The binder covers the β-sheet face of bacterial small ribosomal subunit protein bS6, along with the loops beside it. One binder helix lies across the sheet, and a short binder strand pairs with the sheet's edge. All structures and outcomes described here come from computation, with none measured in an experiment.

Target sequence: MERKYEGCFLLKTELTDEENEQEISFIEGQISNNGGKIVNNEIWGKKYLAYPIKKKTEAFYYFVYFTALPDSLALITEGLRRRENILRYLFLQRKRFPDLEKKEQV

Starting binder, 73 residues, and the initial running best: GPFFDASGRITFAGFMAAMEEAAKIKDPRKRRRAAIEIILPYLSYNRLTPDDLKILEDFLDKHYGVEEIKFNQ

Predicted structure:
């Protein structure tokens, strides 16, 4: 049975816009190419951390919401381990996706 | 007190107290944001005992609809 996941990512704040786009595209590619189906995402941007991570006091917060089989999640995360620009990540299995703010612009 | 250890780092009890305060926020979106800002840094430094993990998962189920934490690292 497919499950609902929230992928929570902390990226380095030193990334250029291009590097941010590359990391996000890589994360989403790992999901899509390994049996996940992305339903939404959320970018919070740069925020101060309550505790330093790898001597960093800030991180760029990125969230992706997707469905996948539990076995697919292991495949999705295998490539993420080597991404030096990803400071931390975790996945939350959820009963339902959270309500997100509208992303619609002018 | 019980919320900080001898080195000044937050304990699991202190972490759960902060999570309980965040759960009192009325706006569901602000409540979720506050919880995430507490949880992600804490879990980056701390591995939980099975008993503590069960406590956290039950709390997240009750307040945030989270069934399980996966790939915490």
């Amino acid at each position: 049975m497919e499950r609902k996941y929230e992928g929570c990512f902390l990226l380095k704040t030193e990334l250029t816009d291009e590097e941010n786009e590359q990391e996000i595209s890589f994360i989403e590619g790992q999901i899509s190419n390994n049996g996940g189906k992305i339903v939404n995402n959320e970018i919070w941007g740069k925020k101060y951390l309550a505790y330093p991570i790898k001597k960093k006091t800030e991180a760029f917060y990125y969230f992706v919401y997707f469905t996948a089989l539990p076995d697919s999640l292991a495949l999705i995360t295998e490539g993420l381990r080597r991404r030096e620009n990803i400071l931390r990540y975790l996945f939350l299995q959820r009963k339902r996706f959270p309500d997100l703010e509208k992303k619609e612009q002018v | 007190g019980p919320f900080f250890d001898a080195s000044g780092r937050i304990t699991f009890a202190g972490f759960m107290a902060a999570m309980e305060e965040a759960a009192k926020i009325k706006d569901p979106r602000k409540r979720r944001r506050a919880a995430i800002e507490i949880i992600l840094p804490y879990l980056s430094y701390n591995r939980l005992t099975p008993d503590d993990l069960k406590i956290l998962e039950d709390f997240l189920d009750k307040h945030y609809g989270v069934e399980e934490i996966k790939f915490n690292q």

The first mutant is Arg32Gln/Ile36Met/Glu68Ala. Binder Arg32 forms salt bridges with target Glu6 and Glu42, Ile36 rests on target Trp44 and Phe63, and Glu68 pairs through its backbone with target Gln93. The predicted effect is neutral, so the starting design stays. Gln32 loses both bridges, but Met36 adds target Cys8 and Leu92, binder Arg29 takes up a bridge to target Glu42, and Ala68 keeps the backbone pairing. Losses and gains may cancel.

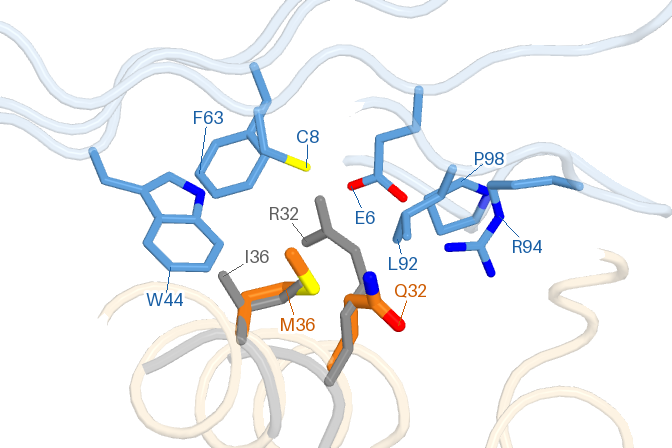
Arg32Gln/Ile36Met near target Glu6, Cys8, Trp44, Phe63 and Leu92, with old side chains in gray, new ones in orange and target residues in blue. The close-ups each come from a single predicted structure, whose polar contacts are dashed; the description keeps to bonds found in a majority of the models.

Lys70Ile alters a binder strand residue that touches target Leu73 and Phe91 and pairs with the latter's backbone. This mutant is predicted to bind about as strongly as the running best and is not kept. Ile70 preserves these contacts and adds target Tyr5, suggesting that the lysine's charge contributes little.

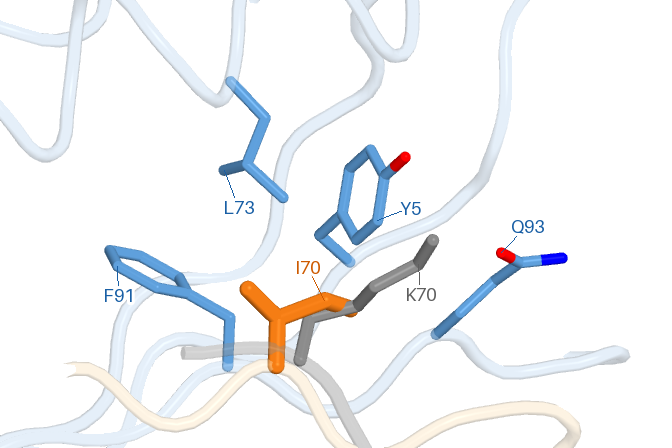
Lys70Ile with target Tyr5, Leu73, Phe91 and Gln93.

In Arg33Tyr/Tyr45Gln/Asn72Asp, the original Arg33 bridges to target Glu42 and lies against Trp44, close to the like charge of target Lys47. Binder Tyr45 contacts target Tyr51 and Pro52, and Asn72 grazes target Leu90. The mutant is expected to surpass the running best and replaces it. Tyr33 hydrogen-bonds to target Glu42 and still meets Trp44, while Gln45 keeps a hydrogen bond to the target Pro52 backbone. Asp72 gains a salt bridge with target Arg81 and hydrogen bonds to Arg88 and Tyr89. Relief of charge repulsion and the new polar contacts could both help, but their shares cannot be separated.

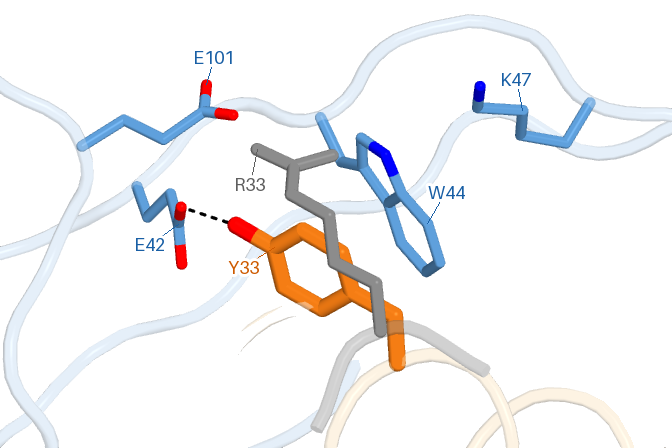
Arg33Tyr with target Glu42, Trp44 and Lys47.

Glu67Phe replaces a binder strand residue that bonds to target Gln93 through both backbone and side chain and lies against target Lys95. Much of the predicted affinity is lost, and the mutant is dropped. Phe67 keeps the backbone pairing and touches target Gln93, Arg94 and Lys95, but the side-chain hydrogen bond is gone. A nonpolar ring probably suits this polar, positively charged patch less well than a carboxylate.

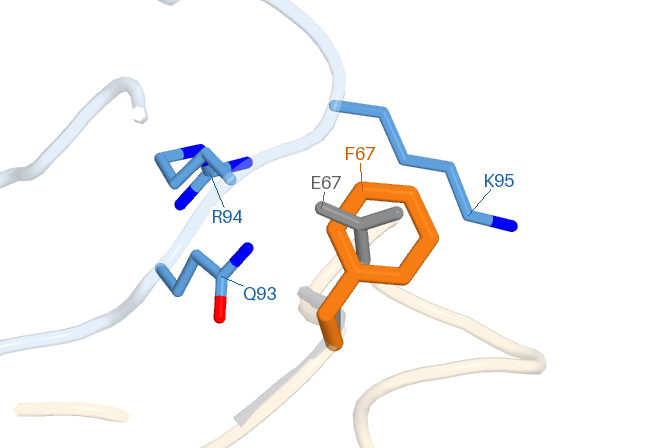
Glu67Phe with target Gln93, Arg94 and Lys95.

The next substitution is Pro41Gln, at a binder helix position that touches target Tyr51. It is predicted to stabilize binding and is carried forward. Gln41 contacts target Leu49 and Ala50 and hydrogen-bonds to the backbone of Ala50 and Tyr51. Its amide offers this target loop bonds that proline cannot make, and removing a proline may also ease strain in the helix.

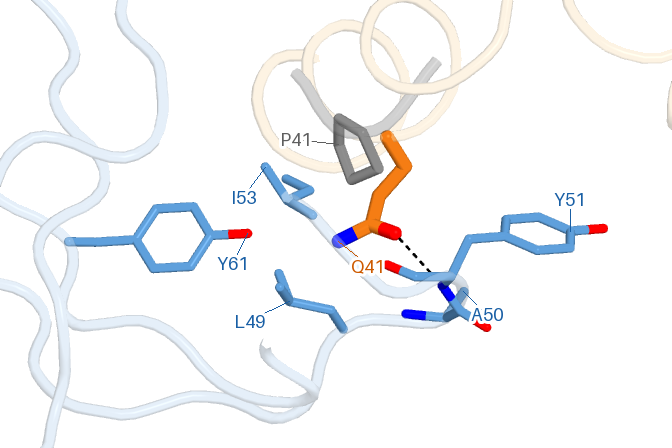
Pro41Gln with target Leu49, Ala50, Tyr51, Ile53 and Tyr61.

Leu40Phe changes the neighboring binder residue, which sits on target Leu10 and Leu90. Modelled affinity is higher than before, and this mutant becomes the running best. Phe40 keeps both partners and also reaches target Cys8, Tyr61, Arg88 and Tyr89. The larger ring appears to fill a mostly hydrophobic patch on the sheet that leucine only partly covers.

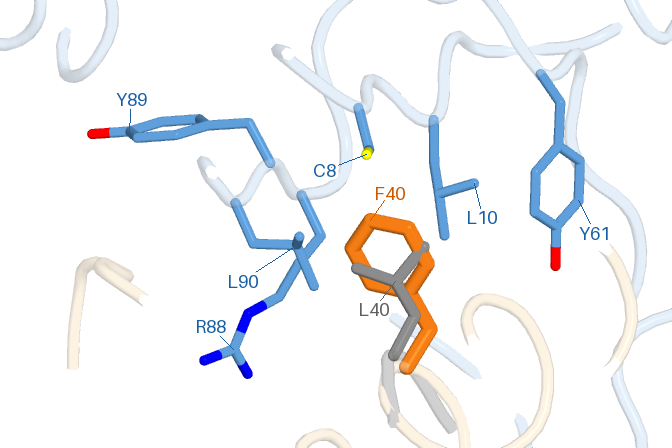
Leu40Phe with target Cys8, Leu10, Tyr61, Arg88, Tyr89 and Leu90.

Tyr33His/Val66Glu/Ile69Thr alters binder Tyr33, which contacts target Glu42 and Trp44, and two binder residues that lie against target Leu92, with Val66 also touching Arg94. The prediction is a large loss, so the running best stands. The binder shifts on the target, His33 retains only Trp44, and neither Glu66 nor Thr69 holds on to target Leu92. Removing the nonpolar cover from that leucine is a plausible cause, though the lost hydrogen bond to target Glu42 may also matter.

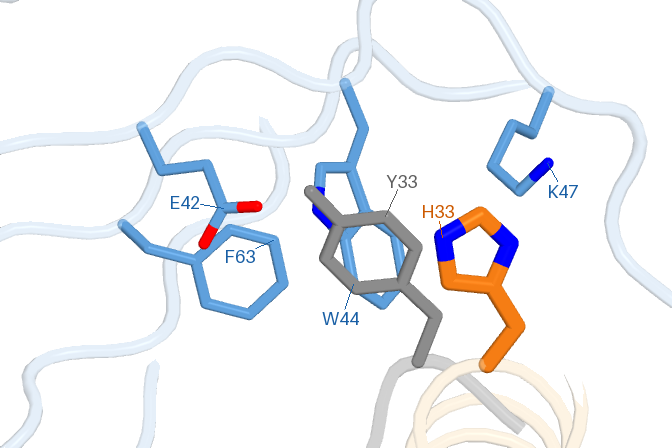
Tyr33His with target Glu42, Trp44, Lys47 and Phe63.

Lys70Ile is now tested on the current running best, where the lysine touches target Leu73 and pairs with the Phe91 backbone. The mutant is predicted to bind about equally well and is not adopted. Ile70 adds side-chain contacts with target Tyr5 and Phe91 to no evident benefit. The backbone pairing, which both residues supply, seems to be the main job of this position.

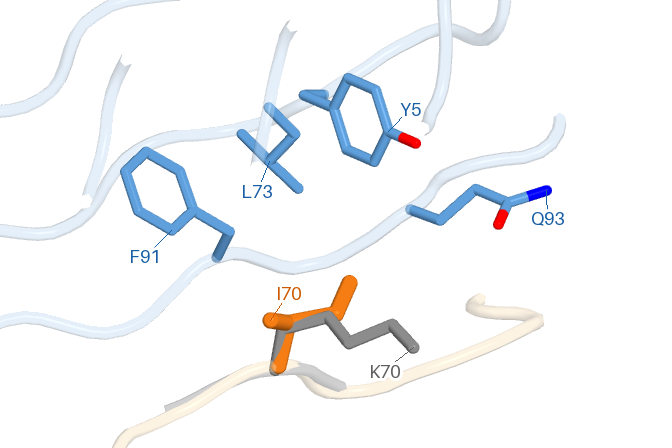
Lys70Ile with target Tyr5, Leu73, Phe91 and Gln93.

Arg32Val replaces the binder arginine that bridges to target Glu6 and Glu42 and lies along target Arg94 and Pro98. The mutant is expected to fall short of the running best and is set aside. Val32 only brushes target Glu6 and Arg94, and binder Asp72 also loses its bridge to target Arg81. The missing salt bridges are a likely cause. Gln32 was tolerated earlier, but it came with other substitutions and a replacement bridge from binder Arg29.

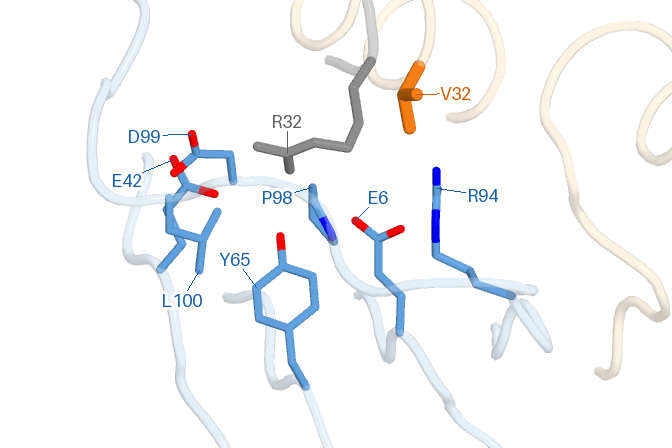
Arg32Val with target Glu6, Glu42, Tyr65, Arg94 and Pro98.

In Arg29Gln/Ile36Trp/Gln41Leu, the original Arg29 has only glancing contact with the target. Binder Ile36 sits on target Cys8, Phe63 and Leu92, and Gln41 lies against target Ala50 and Tyr51. Predicted affinity falls sharply, and the mutant is discarded. Gln29 remains peripheral, Trp36 meets the same partners as isoleucine, and Leu41 keeps only target Tyr51. Tryptophan may be too bulky here, and leucine has no amide for the target loop, but neither effect is isolated.

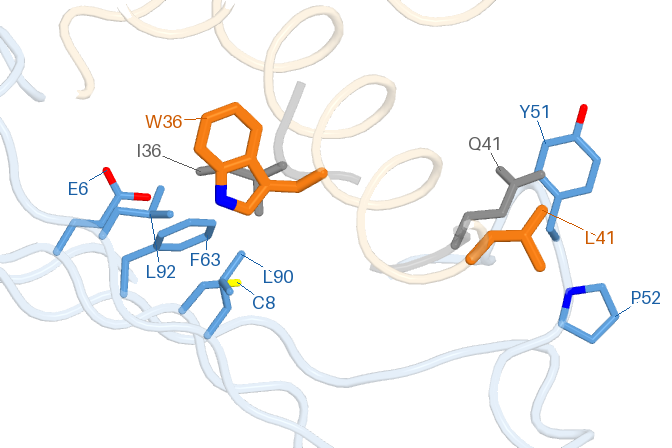
Ile36Trp/Gln41Leu with target Cys8, Tyr51, Pro52, Phe63 and Leu92.

Tyr64Phe affects a binder helix residue whose backbone hydrogen-bonds to target Arg94. The substitution is predicted to be neutral for binding and is not kept. Phe64 makes the same bond, so the tyrosine hydroxyl appears dispensable.

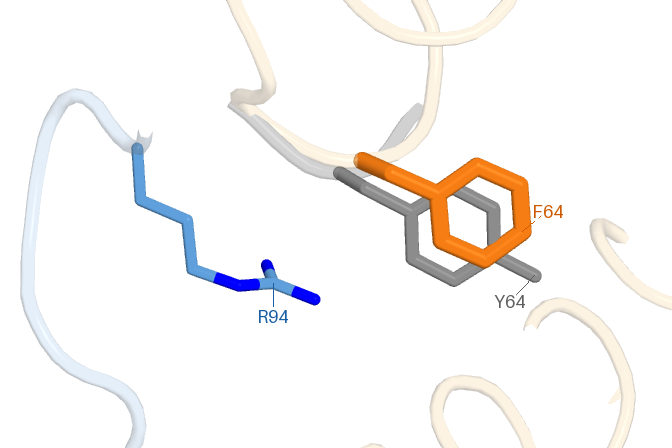
Tyr64Phe with target Arg94.

Tyr33Asp/Leu43Val/Tyr64Arg changes the binder tyrosine that meets target Glu42 and Trp44, along with two residues that make backbone hydrogen bonds, Leu43 to target Arg88 and Tyr64 to target Arg94. Modelled affinity is far lower than before, and the running best is retained. Both backbone bonds survive, but Asp33 loses its contact with target Glu42, and Arg64 brings a positive charge close to target Arg94. Charge mismatch at either site could contribute.

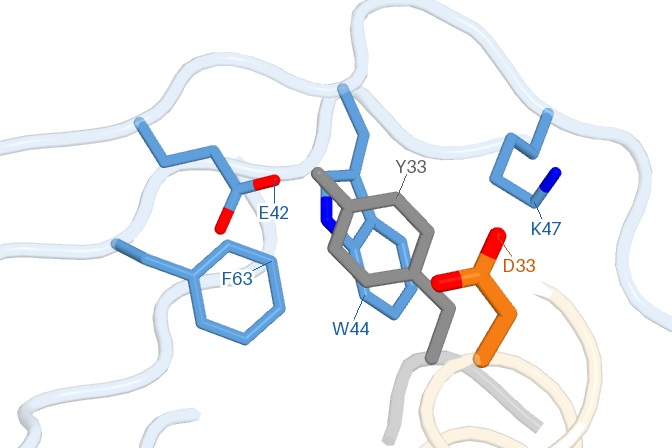
Tyr33Asp with target Glu42, Trp44, Lys47 and Phe63.

Phe40Ala removes the binder ring that spans the target sheet from Cys8, Leu10 and Tyr61 to Arg88, Tyr89 and Leu90. The computed result is a loss, and Phe40 stays. Ala40 reaches only target Leu10, and the bridge from binder Asp72 to target Arg81 also disappears. Together with the leucine comparison, this suggests that the site rewards a large hydrophobic side chain.

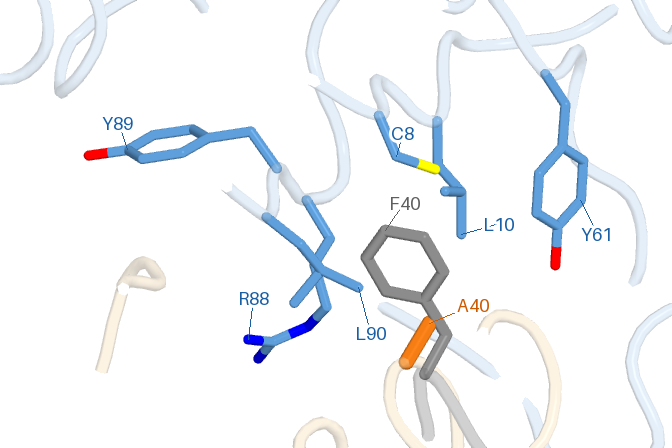
Phe40Ala with target Cys8, Leu10, Tyr61, Arg88, Tyr89 and Leu90.

Asp61Glu lengthens a binder side chain that forms a salt bridge with target Lys95. The mutant is predicted to bind about as strongly as the running best, which remains in place. Glu61 keeps the bridge and lies more closely along the lysine, so either acid seems able to reach this flexible partner.

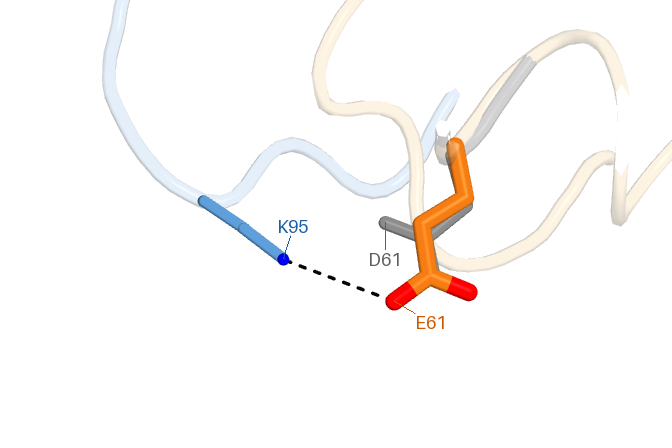
Asp61Glu with target Lys95.

Arg32Lys/Phe40Leu/Glu68Leu changes the binder arginine bridging to target Glu6 and Glu42, the ring on the target sheet, and a strand residue paired with target Gln93. This mutant is expected to fall far short of the running best and is dropped. Lys32 keeps the bridge to target Glu6 but not to Glu42, and Leu40 touches only target Leu10 and Leu90. Leu68 gives up its backbone pairing for contact with target Leu92, while binder Ile69 now pairs with target Phe91, suggesting a slipped strand. Reversing the favorable Leu40Phe probably explains part of the loss, and the other substitutions may add to it.

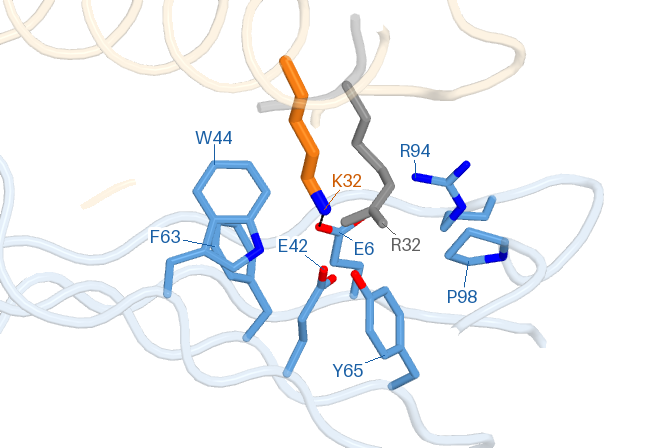
Arg32Lys with target Glu6, Glu42, Trp44, Phe63 and Tyr65.

Tyr64Arg is tested alone, at the binder position whose backbone bonds to target Arg94. A large share of the predicted affinity is lost, and the substitution is not adopted. Arg64 loses the bond and only grazes that target arginine. Since phenylalanine is tolerated, the ring may help hold this end of the helix in place, or the added positive charge may be repelled. This substitution could by itself account for the loss in the earlier triple mutant containing it.

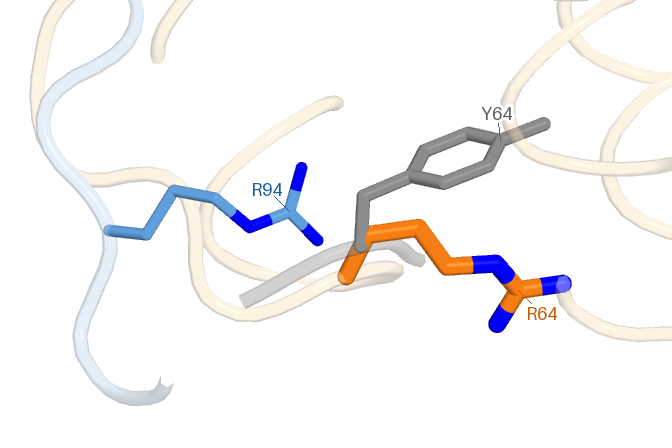
Tyr64Arg with target Arg94.

Leu43Arg alters a binder helix residue that meets the target through a backbone hydrogen bond to Arg88. It is predicted to be neutral for binding, and the running best is unchanged. Arg43 makes no lasting target contact, while binder Asp72 trades its bridge to target Arg81 for backbone pairing with target Tyr89. The rearrangement may compensate, and it suggests that this bridge is not indispensable.

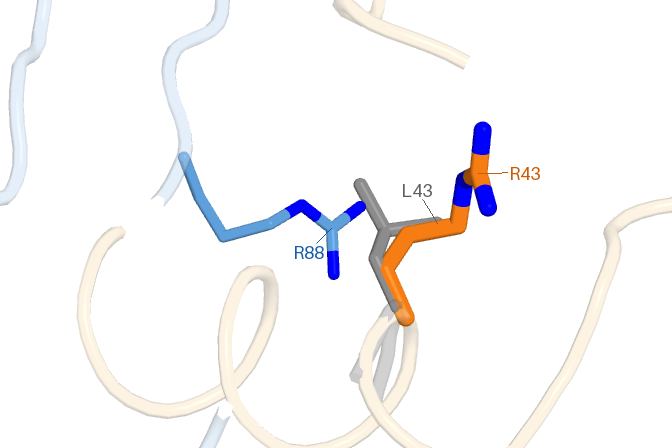
Leu43Arg with target Arg88.

The best design overall carries Arg33Tyr/Leu40Phe/Pro41Gln/Tyr45Gln/Asn72Asp. It is predicted to bind far better than the starting design, and its interface is modelled with confidence.

Final binder: GPFFDASGRITFAGFMAAMEEAAKIKDPRKRRYAAIEIIFQYLSQNRLTPDDLKILEDFLDKHYGVEEIKFDQ

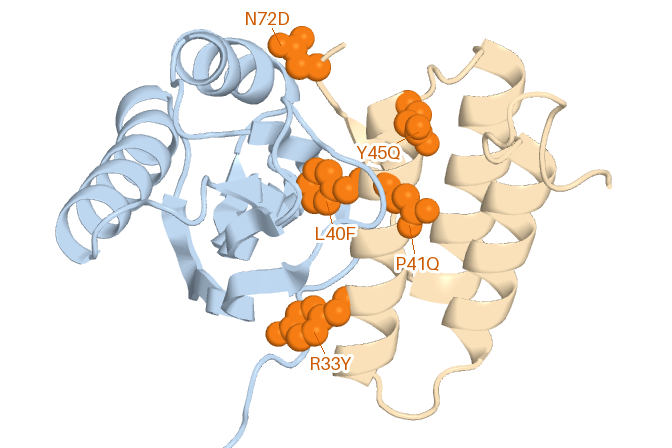
The whole final complex, with the target in pale blue, the binder in pale orange and the side chains that differ from the start as orange spheres.

Against this target, the predictions favor a helix with a large hydrophobic ring at binder position 40, covering the sheet around target Leu10 and Leu90, and glutamine at binder position 41, facing the target loop at Ala50 and Tyr51. They also favor arginine at binder position 32 for target Glu6 and Glu42, an aromatic ring at binder position 64, and glutamate at binder position 67 beside target Gln93 and Lys95. Support for binder Tyr33, Gln45 and Asp72, and for moderately sized nonpolar residues at binder positions 36, 66 and 69 around target Leu92, comes only from combined substitutions. The binder strand is best kept paired with target Phe91 and Gln93, while binder position 61 accepts either acid and positions 43 and 70 tolerate the replacements tested singly. The predictions argue against small side chains at binder positions 32 and 40, arginine at 64, phenylalanine at 67 and, less certainly, polar residues over target Leu92.